Nanobody substitutions against a Clostridium ribose 5-phosphate isomerase

The target is ribose 5-phosphate isomerase from Clostridium, possibly a single domain of it.

Target sequence: MYNSNKYENIISAICKVKGITKEELYKILKDKDCKYLMFLLLNKNKCLNIDFINRDFSINSKRIVNNNIRKAQEKLLINKEFREIYFGLQDELDKRCDI

Starting nanobody, numbered sequentially along the chain: EVQLVESGGGLVQPGGSLRLSCTTSTSDYYILAQGWYRQAPGKQRELVASILLLDTTKYADSMKGRFTISRDNARNTVFLEMNNLTTEDTAVYYCNAQAADRGGDLYDYWGQGTQVTVSS

Computed backbone of the complex, before any changes:
Amino acid sequence: MYNSNKYENIISAICKVKGITKEELYKILKDKDCKYLMFLLLNKNKCLNIDFINRDFSINSKRIVNNNIRKAQEKLLINKEFREIYFGLQDELDKRCDI
Amino acid sequence: EVQLVESGGGLVQPGGSLRLSCTTSTSDYYILAQGWYRQAPGKQRELVASILLLDTTKYADSMKGRFTISRDNARNTVFLEMNNLTTEDTAVYYCNAQAADRGGDLYDYWGQGTQVTVSS
Repeated sequence: MYNSNKYENIISAICKVKGITKEELYKILKDKDCKYLMFLLLNKNKCLNIDFINRDFSINSKRIVNNNIRKAQEKLLINKEFREIYFGLQDELDKRCDI
Repeated sequence: EVQLVESGGGLVQPGGSLRLSCTTSTSDYYILAQGWYRQAPGKQRELVASILLLDTTKYADSMKGRFTISRDNARNTVFLEMNNLTTEDTAVYYCNAQAADRGGDLYDYWGQGTQVTVSS
């Protein structure tokens, strides 16, 4: 069961770390690193829902989502800076996960 | 630390099947990938299969279709199901984990290995 507030908190955390607005995030998703971070964080936090992703980003293909997740996981294995950003975002989300 | 314990190896006839298990324990590390490698006598260790953080799988080309990697997160266990085995599959099979510390440095961890012997 997906919580829409948790989804929105993840989007906001990405925006804060990248120093961009939510509107800019929607436009930047054609740029791969932000998209990869989004899919990794949404899936890790059990918020990867195709309906929300289609609503916000016009991505309605599970094949496209799965391809991006695969590429994002591969980048985590080869790129230390990307790992540092991903773990920093997840740590920030964990700090906000109380009560 | 990351610790890996393999089981399930043994002697099997050609055409037979085996299921390998690898139980993982960890503290202070993020597991990004797990997999199976094998090493036959006199040969280099080679990838058999891997499974990534979100259950994406990869197989060496020669193993695809005969071997299946899967994971049970509740038991912290990764499996390799090996079917239609031949004598060329005889090797020591090693469980591997790629794990990152909080600083983002990535390390490989290995089990002790489990022997698979395919013989008449």

All structures and binding outcomes here are computed predictions, and none has been measured in the laboratory.

1. Problem: What does G103S, in the nanobody's CDR3 loop, do to the starting design? Solution: It comes out behind in the prediction. Serine adds a hydroxyl and restricts the backbone more than glycine, but neither version can be placed reliably on the target, so contacts offer no explanation. The starting design remains the parent, the best so far.

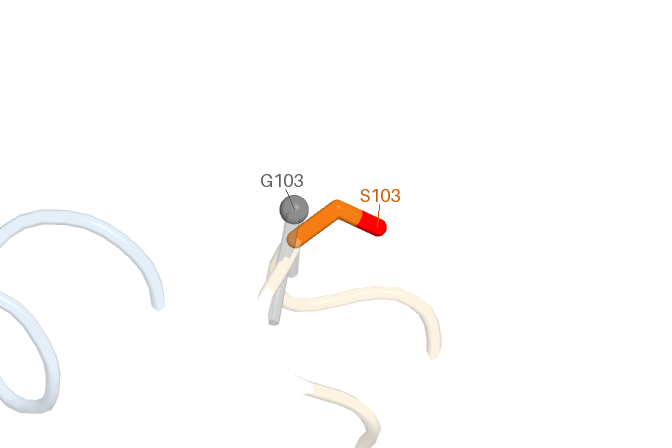
G103S, with no target residue near enough to draw; close-ups show the old side chain in gray, the new in orange and target residues in blue. Here and below, any dashes link polar atoms that lie close in one sampled model; the discussion ignores those that don't recur across predictions.

2. Problem: How does A100L, a larger hydrophobic side chain in CDR3, compare with the parent? Solution: It is predicted to bind worse and is dropped. The binding position is uncertain with either residue, so the loss cannot be traced to a particular clash.

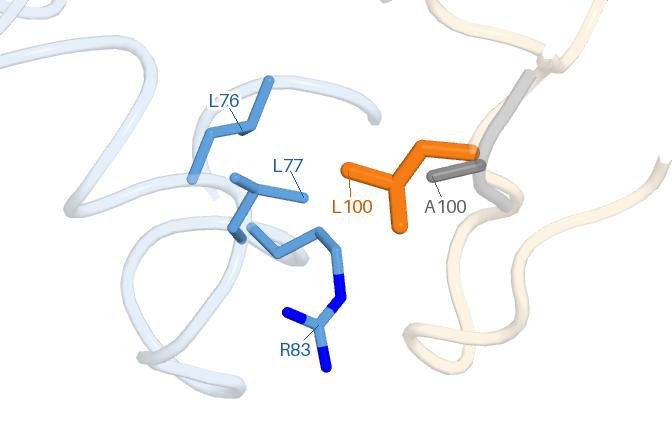
A100L with target L76, L77 and R83, the old binder laid onto the new pose.

3. Problem: G104E puts a negative charge in CDR3. What follows? Solution: The result is a predicted loss, and the parent stays. A flexible glycine gives way to a long acidic side chain, but without a dependable pose, the effects of size and charge cannot be separated.

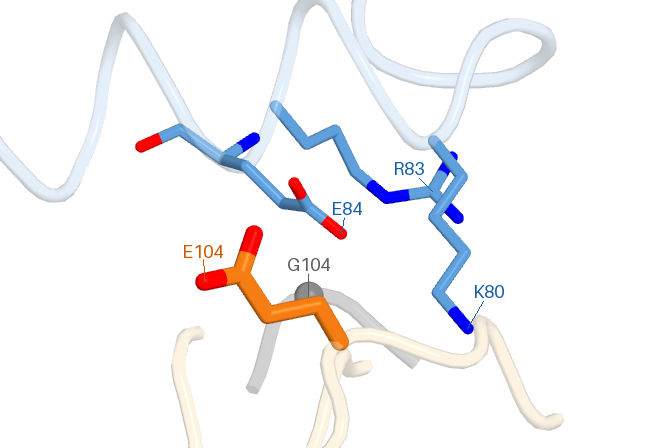
G104E with target K80, R83 and E84.

4. Problem: How does L106E, an acid in place of a CDR3 leucine, fare? Solution: It scores below the parent and is discarded. Glutamate is costlier to bury than leucine, though that is only a possible reason, since the docking remains unsettled.

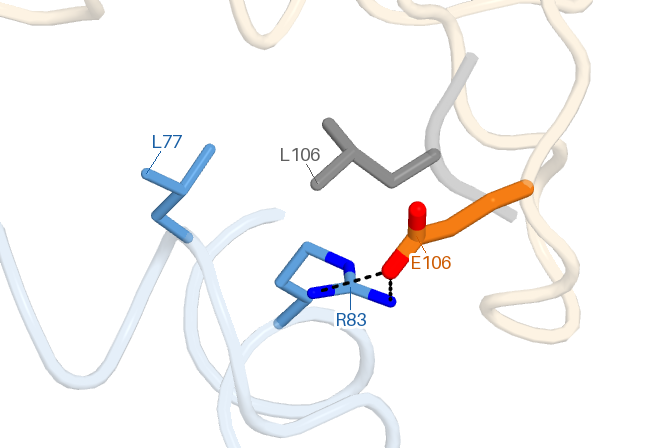
L106E with target L77 and R83.

5. Problem: In CDR2, what is the effect of L52Y? Solution: The design falls behind in the prediction, so leucine stays. Tyrosine brings a broad ring and a hydroxyl, but there are no trustworthy contacts to compare.

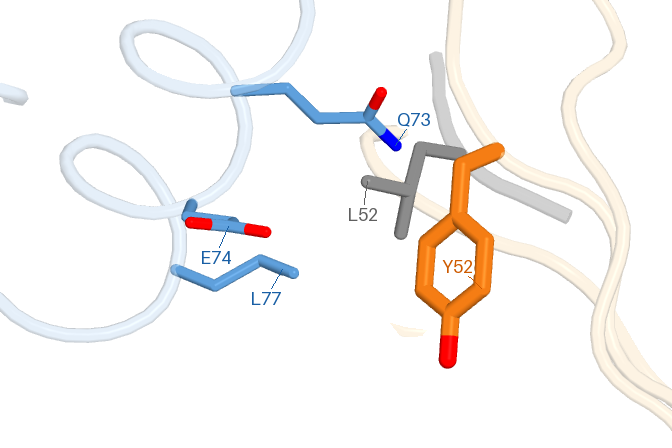
L52Y with target Q73, E74 and L77.

6. Problem: What happens with the aromatic CDR3 substitution L106Y? Solution: It is predicted to bind worse and is set aside. Both an acid and an aromatic trail leucine here, perhaps reflecting a preference for a medium-sized aliphatic side chain, although the poses are too uncertain to show it.

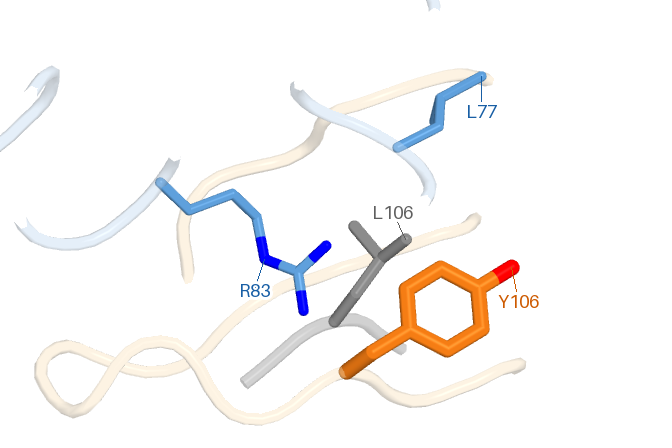
L106Y with target L77 and R83.

7. Problem: R102Y trades a positive charge in CDR3 for a ring. How does it compare? Solution: This is a predicted loss, and arginine is retained. Neither version docks convincingly, leaving the cause open.

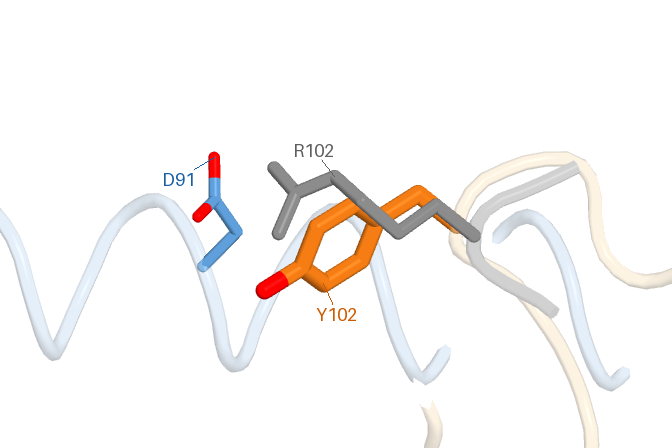
R102Y with target D91.

8. Problem: What does G104A, one added methyl group in CDR3, change? Solution: It comes out ahead in the prediction and becomes the parent. The previously uncertain pose now settles: A104 rests against target K80, E84 and F87, and its backbone hydrogen-bonds to target R83. Alanine may steady the loop while supplying a small nonpolar surface. The glutamate tried earlier might be too large for this spot, or be repelled by target E84.

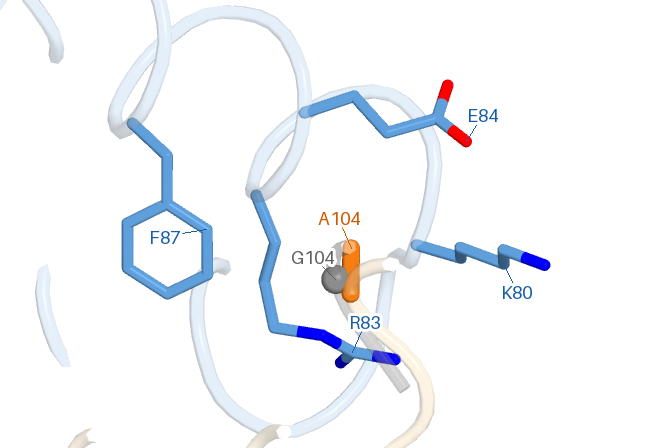
G104A with target K80, R83, E84 and F87.

9. Problem: How does adding Y30R in CDR1 affect the G104A parent? Solution: It yields a predicted gain and is carried forward. Y30 lay against target F87; R30 keeps that contact and adds a salt bridge to target D91. Arginine probably suits the site because its hydrocarbon stem can cover the ring while its charged tip reaches the acid.

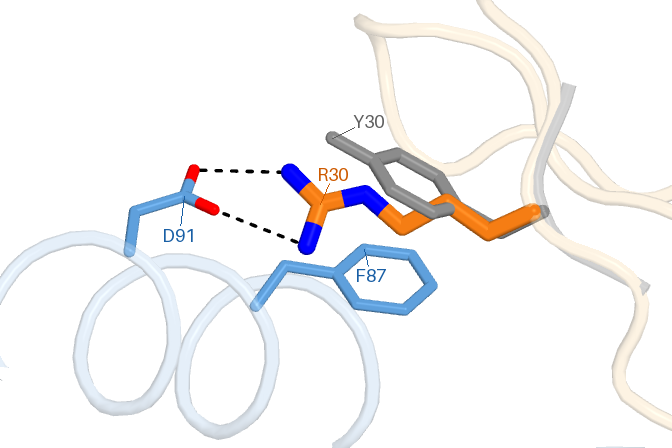
Y30R with target F87 and D91.

10. Problem: With Y30R + G104A in place, what does L53F in CDR2 do? Solution: It is predicted to bind better and joins the parent. L53 touched target Y86 and made a backbone hydrogen bond to target Q73. F53 preserves both and also packs against target L40, Q73 and L76. The larger ring appears to fill this mostly hydrophobic patch more completely.

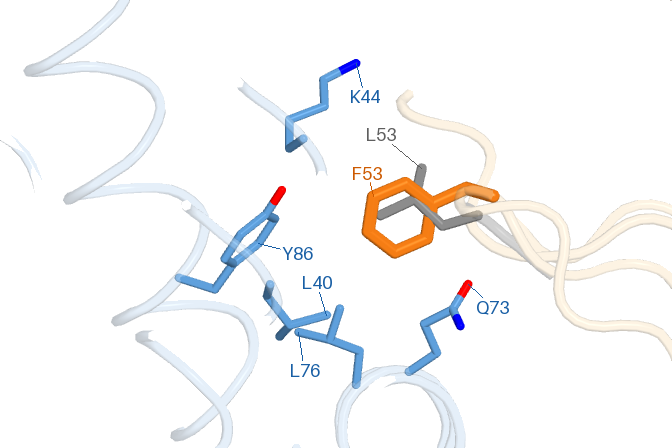
L53F with target L40, K44, Q73, L76 and Y86.

11. Problem: How does G103R, a positive charge in CDR3, compare with the parent? Solution: It finishes about level in the prediction and is not adopted. G103 only grazed target K80 and E84, while R103 sits near the like charge of K80. Any repulsion seems cheap, perhaps because the position lies at the edge of the interface.

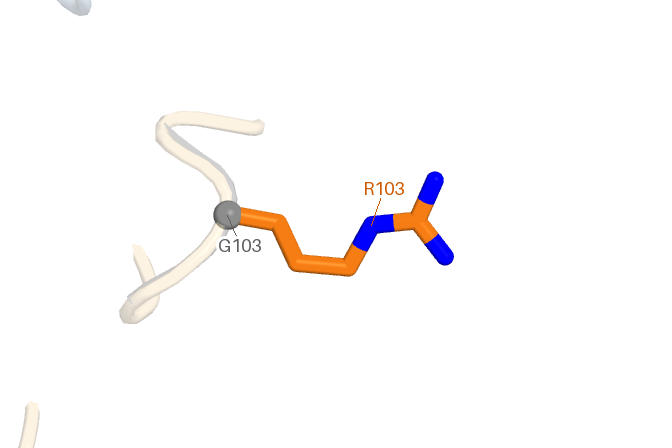
G103R, with no target residue near enough to draw.

12. Problem: What comes of removing a CDR3 charge with D108S? Solution: Predicted binding is essentially unchanged, and the parent stands. Neither aspartate nor serine makes lasting contact with the target, which probably explains the indifference.

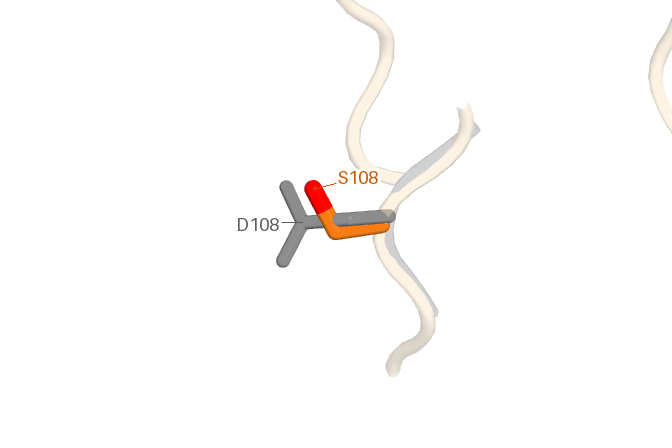
D108S, with no target residue near enough to draw.

13. Problem: D55G strips a side chain from CDR2. What is the result? Solution: The prediction is roughly a tie, so D55 stays. Aspartate and glycine both merely brush target Q73, suggesting that this side chain contributes little.

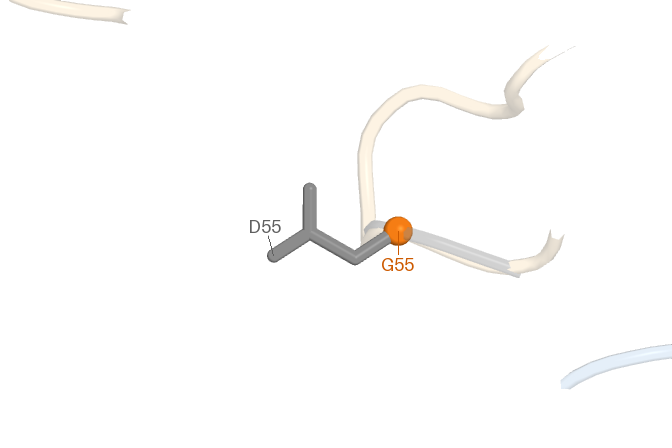
D55G, with no target residue near enough to draw.

14. Problem: How does L54N, a polar residue of similar size in CDR2, fare? Solution: It brings a large predicted loss and is rejected. L54 nestled against target L40, N43, K44, I69 and Q73, with a backbone hydrogen bond to Q73. N54 retains only the packing with I69 and Q73. Binder F53 also loses target Y86, and binder T56 loses its hydrogen bond to Q73. Leucine's nonpolar side chain seems to anchor the surrounding loop in a way an amide cannot.

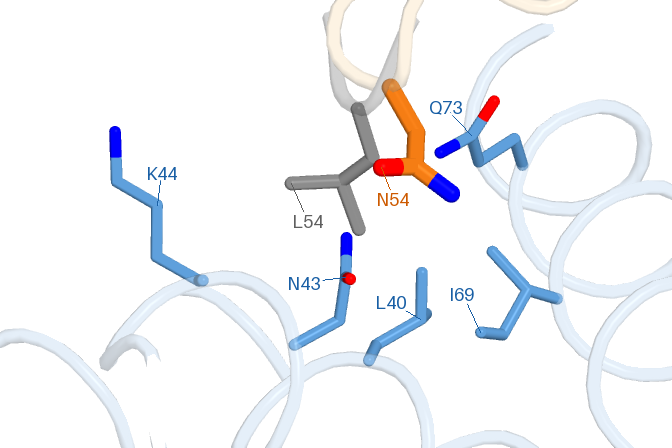
L54N with target L40, N43, K44, I69 and Q73.

15. Problem: What is the effect of L32D, an acid in CDR1? Solution: It scores far below the parent in the prediction and is dropped. L32 packed against target L76, L77, R83 and F87, whereas with D32 no reliable pose emerges. A short, charged side chain is probably ill suited to this largely hydrophobic patch, despite the nearby arginine.

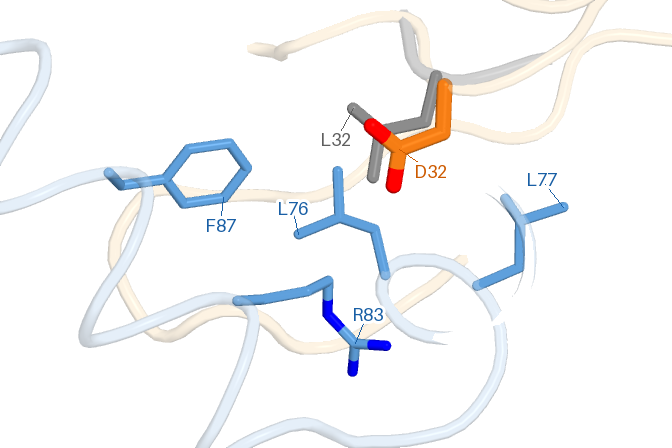
L32D with target L76, L77, R83 and F87, the variant laid onto the earlier design's pose.

16. Problem: L32A puts a small nonpolar residue at the same CDR1 position. How does it compare with the parent? Solution: It is predicted to bind far worse, so leucine stays. Of the patch L32 covered, A32 only skims target L77. The interface shifts: binder L52 picks up packing with L77, and binder A104 and D105 with target K80. Meanwhile, binder F53 loses its backbone hydrogen bond to Q73, Q98 loses L77, and A104 loses F87. Taken with L32D, this suggests that the site needs hydrophobic bulk, and that avoiding charge is not enough.

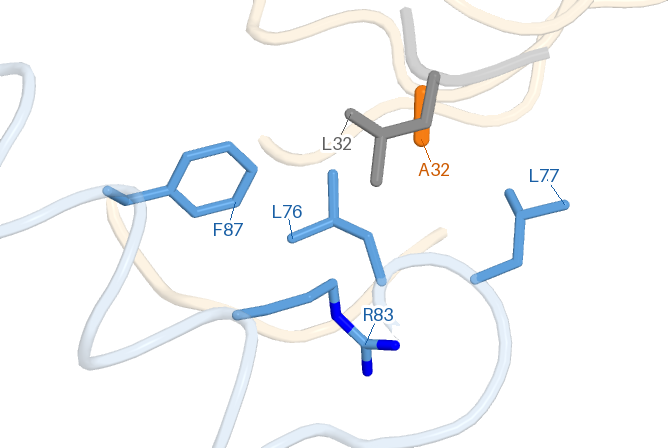
L32A with target L76, L77, R83 and F87.

The best design overall is Y30R + L53F + G104A. It comes out far ahead of the start in the prediction, with moderate confidence in its modelled interface.

Final sequence: EVQLVESGGGLVQPGGSLRLSCTTSTSDYRILAQGWYRQAPGKQRELVASILFLDTTKYADSMKGRFTISRDNARNTVFLEMNNLTTEDTAVYYCNAQAADRGADLYDYWGQGTQVTVSS

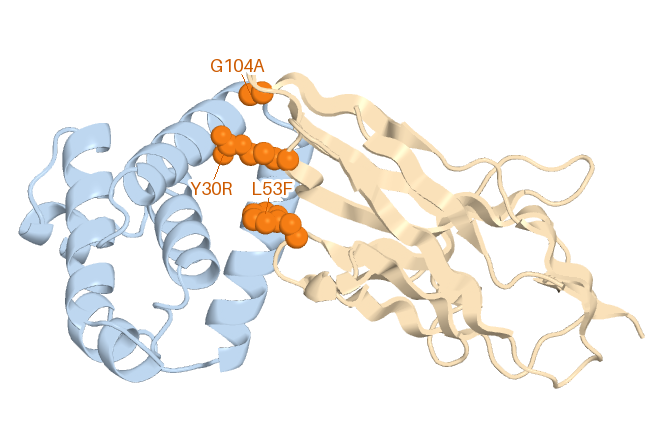
The final complex, with the target in pale blue, the binder in pale orange and the side chains that differ from the start as orange spheres.

The predictions favor a binder that covers the hydrophobic patches on this target's helices. Binder L32 lies across target L76, L77 and F87, and binder L54 meets target L40 and I69. Both positions appear to need a substantial nonpolar side chain. Position 53 favors an aromatic ring against target L40, L76 and Y86. Binder A33, Q98 and L106 add packing on target L77, as A100 does on F87 and L52 on Q73.

Around this core, the predictions favor arginine at binder position 30, paired with target D91, and a small alanine at 104, whose backbone bonds to target R83. Target Q73 hydrogen-bonds with T56 and the backbones of F53 and L54, while binder D105 forms a salt bridge with target K80, though T56 and D105 are never substituted. The changes tried at 55 and 108 make little difference, as does arginine at 103.

Above all, the predictions argue against shrinking or charging L32 and against making L54 polar. G103S, A100L, G104E, L106E, L52Y, L106Y and R102Y also look unfavorable, but they are assessed only in a parent with no reliable pose, so their structural lessons are less certain.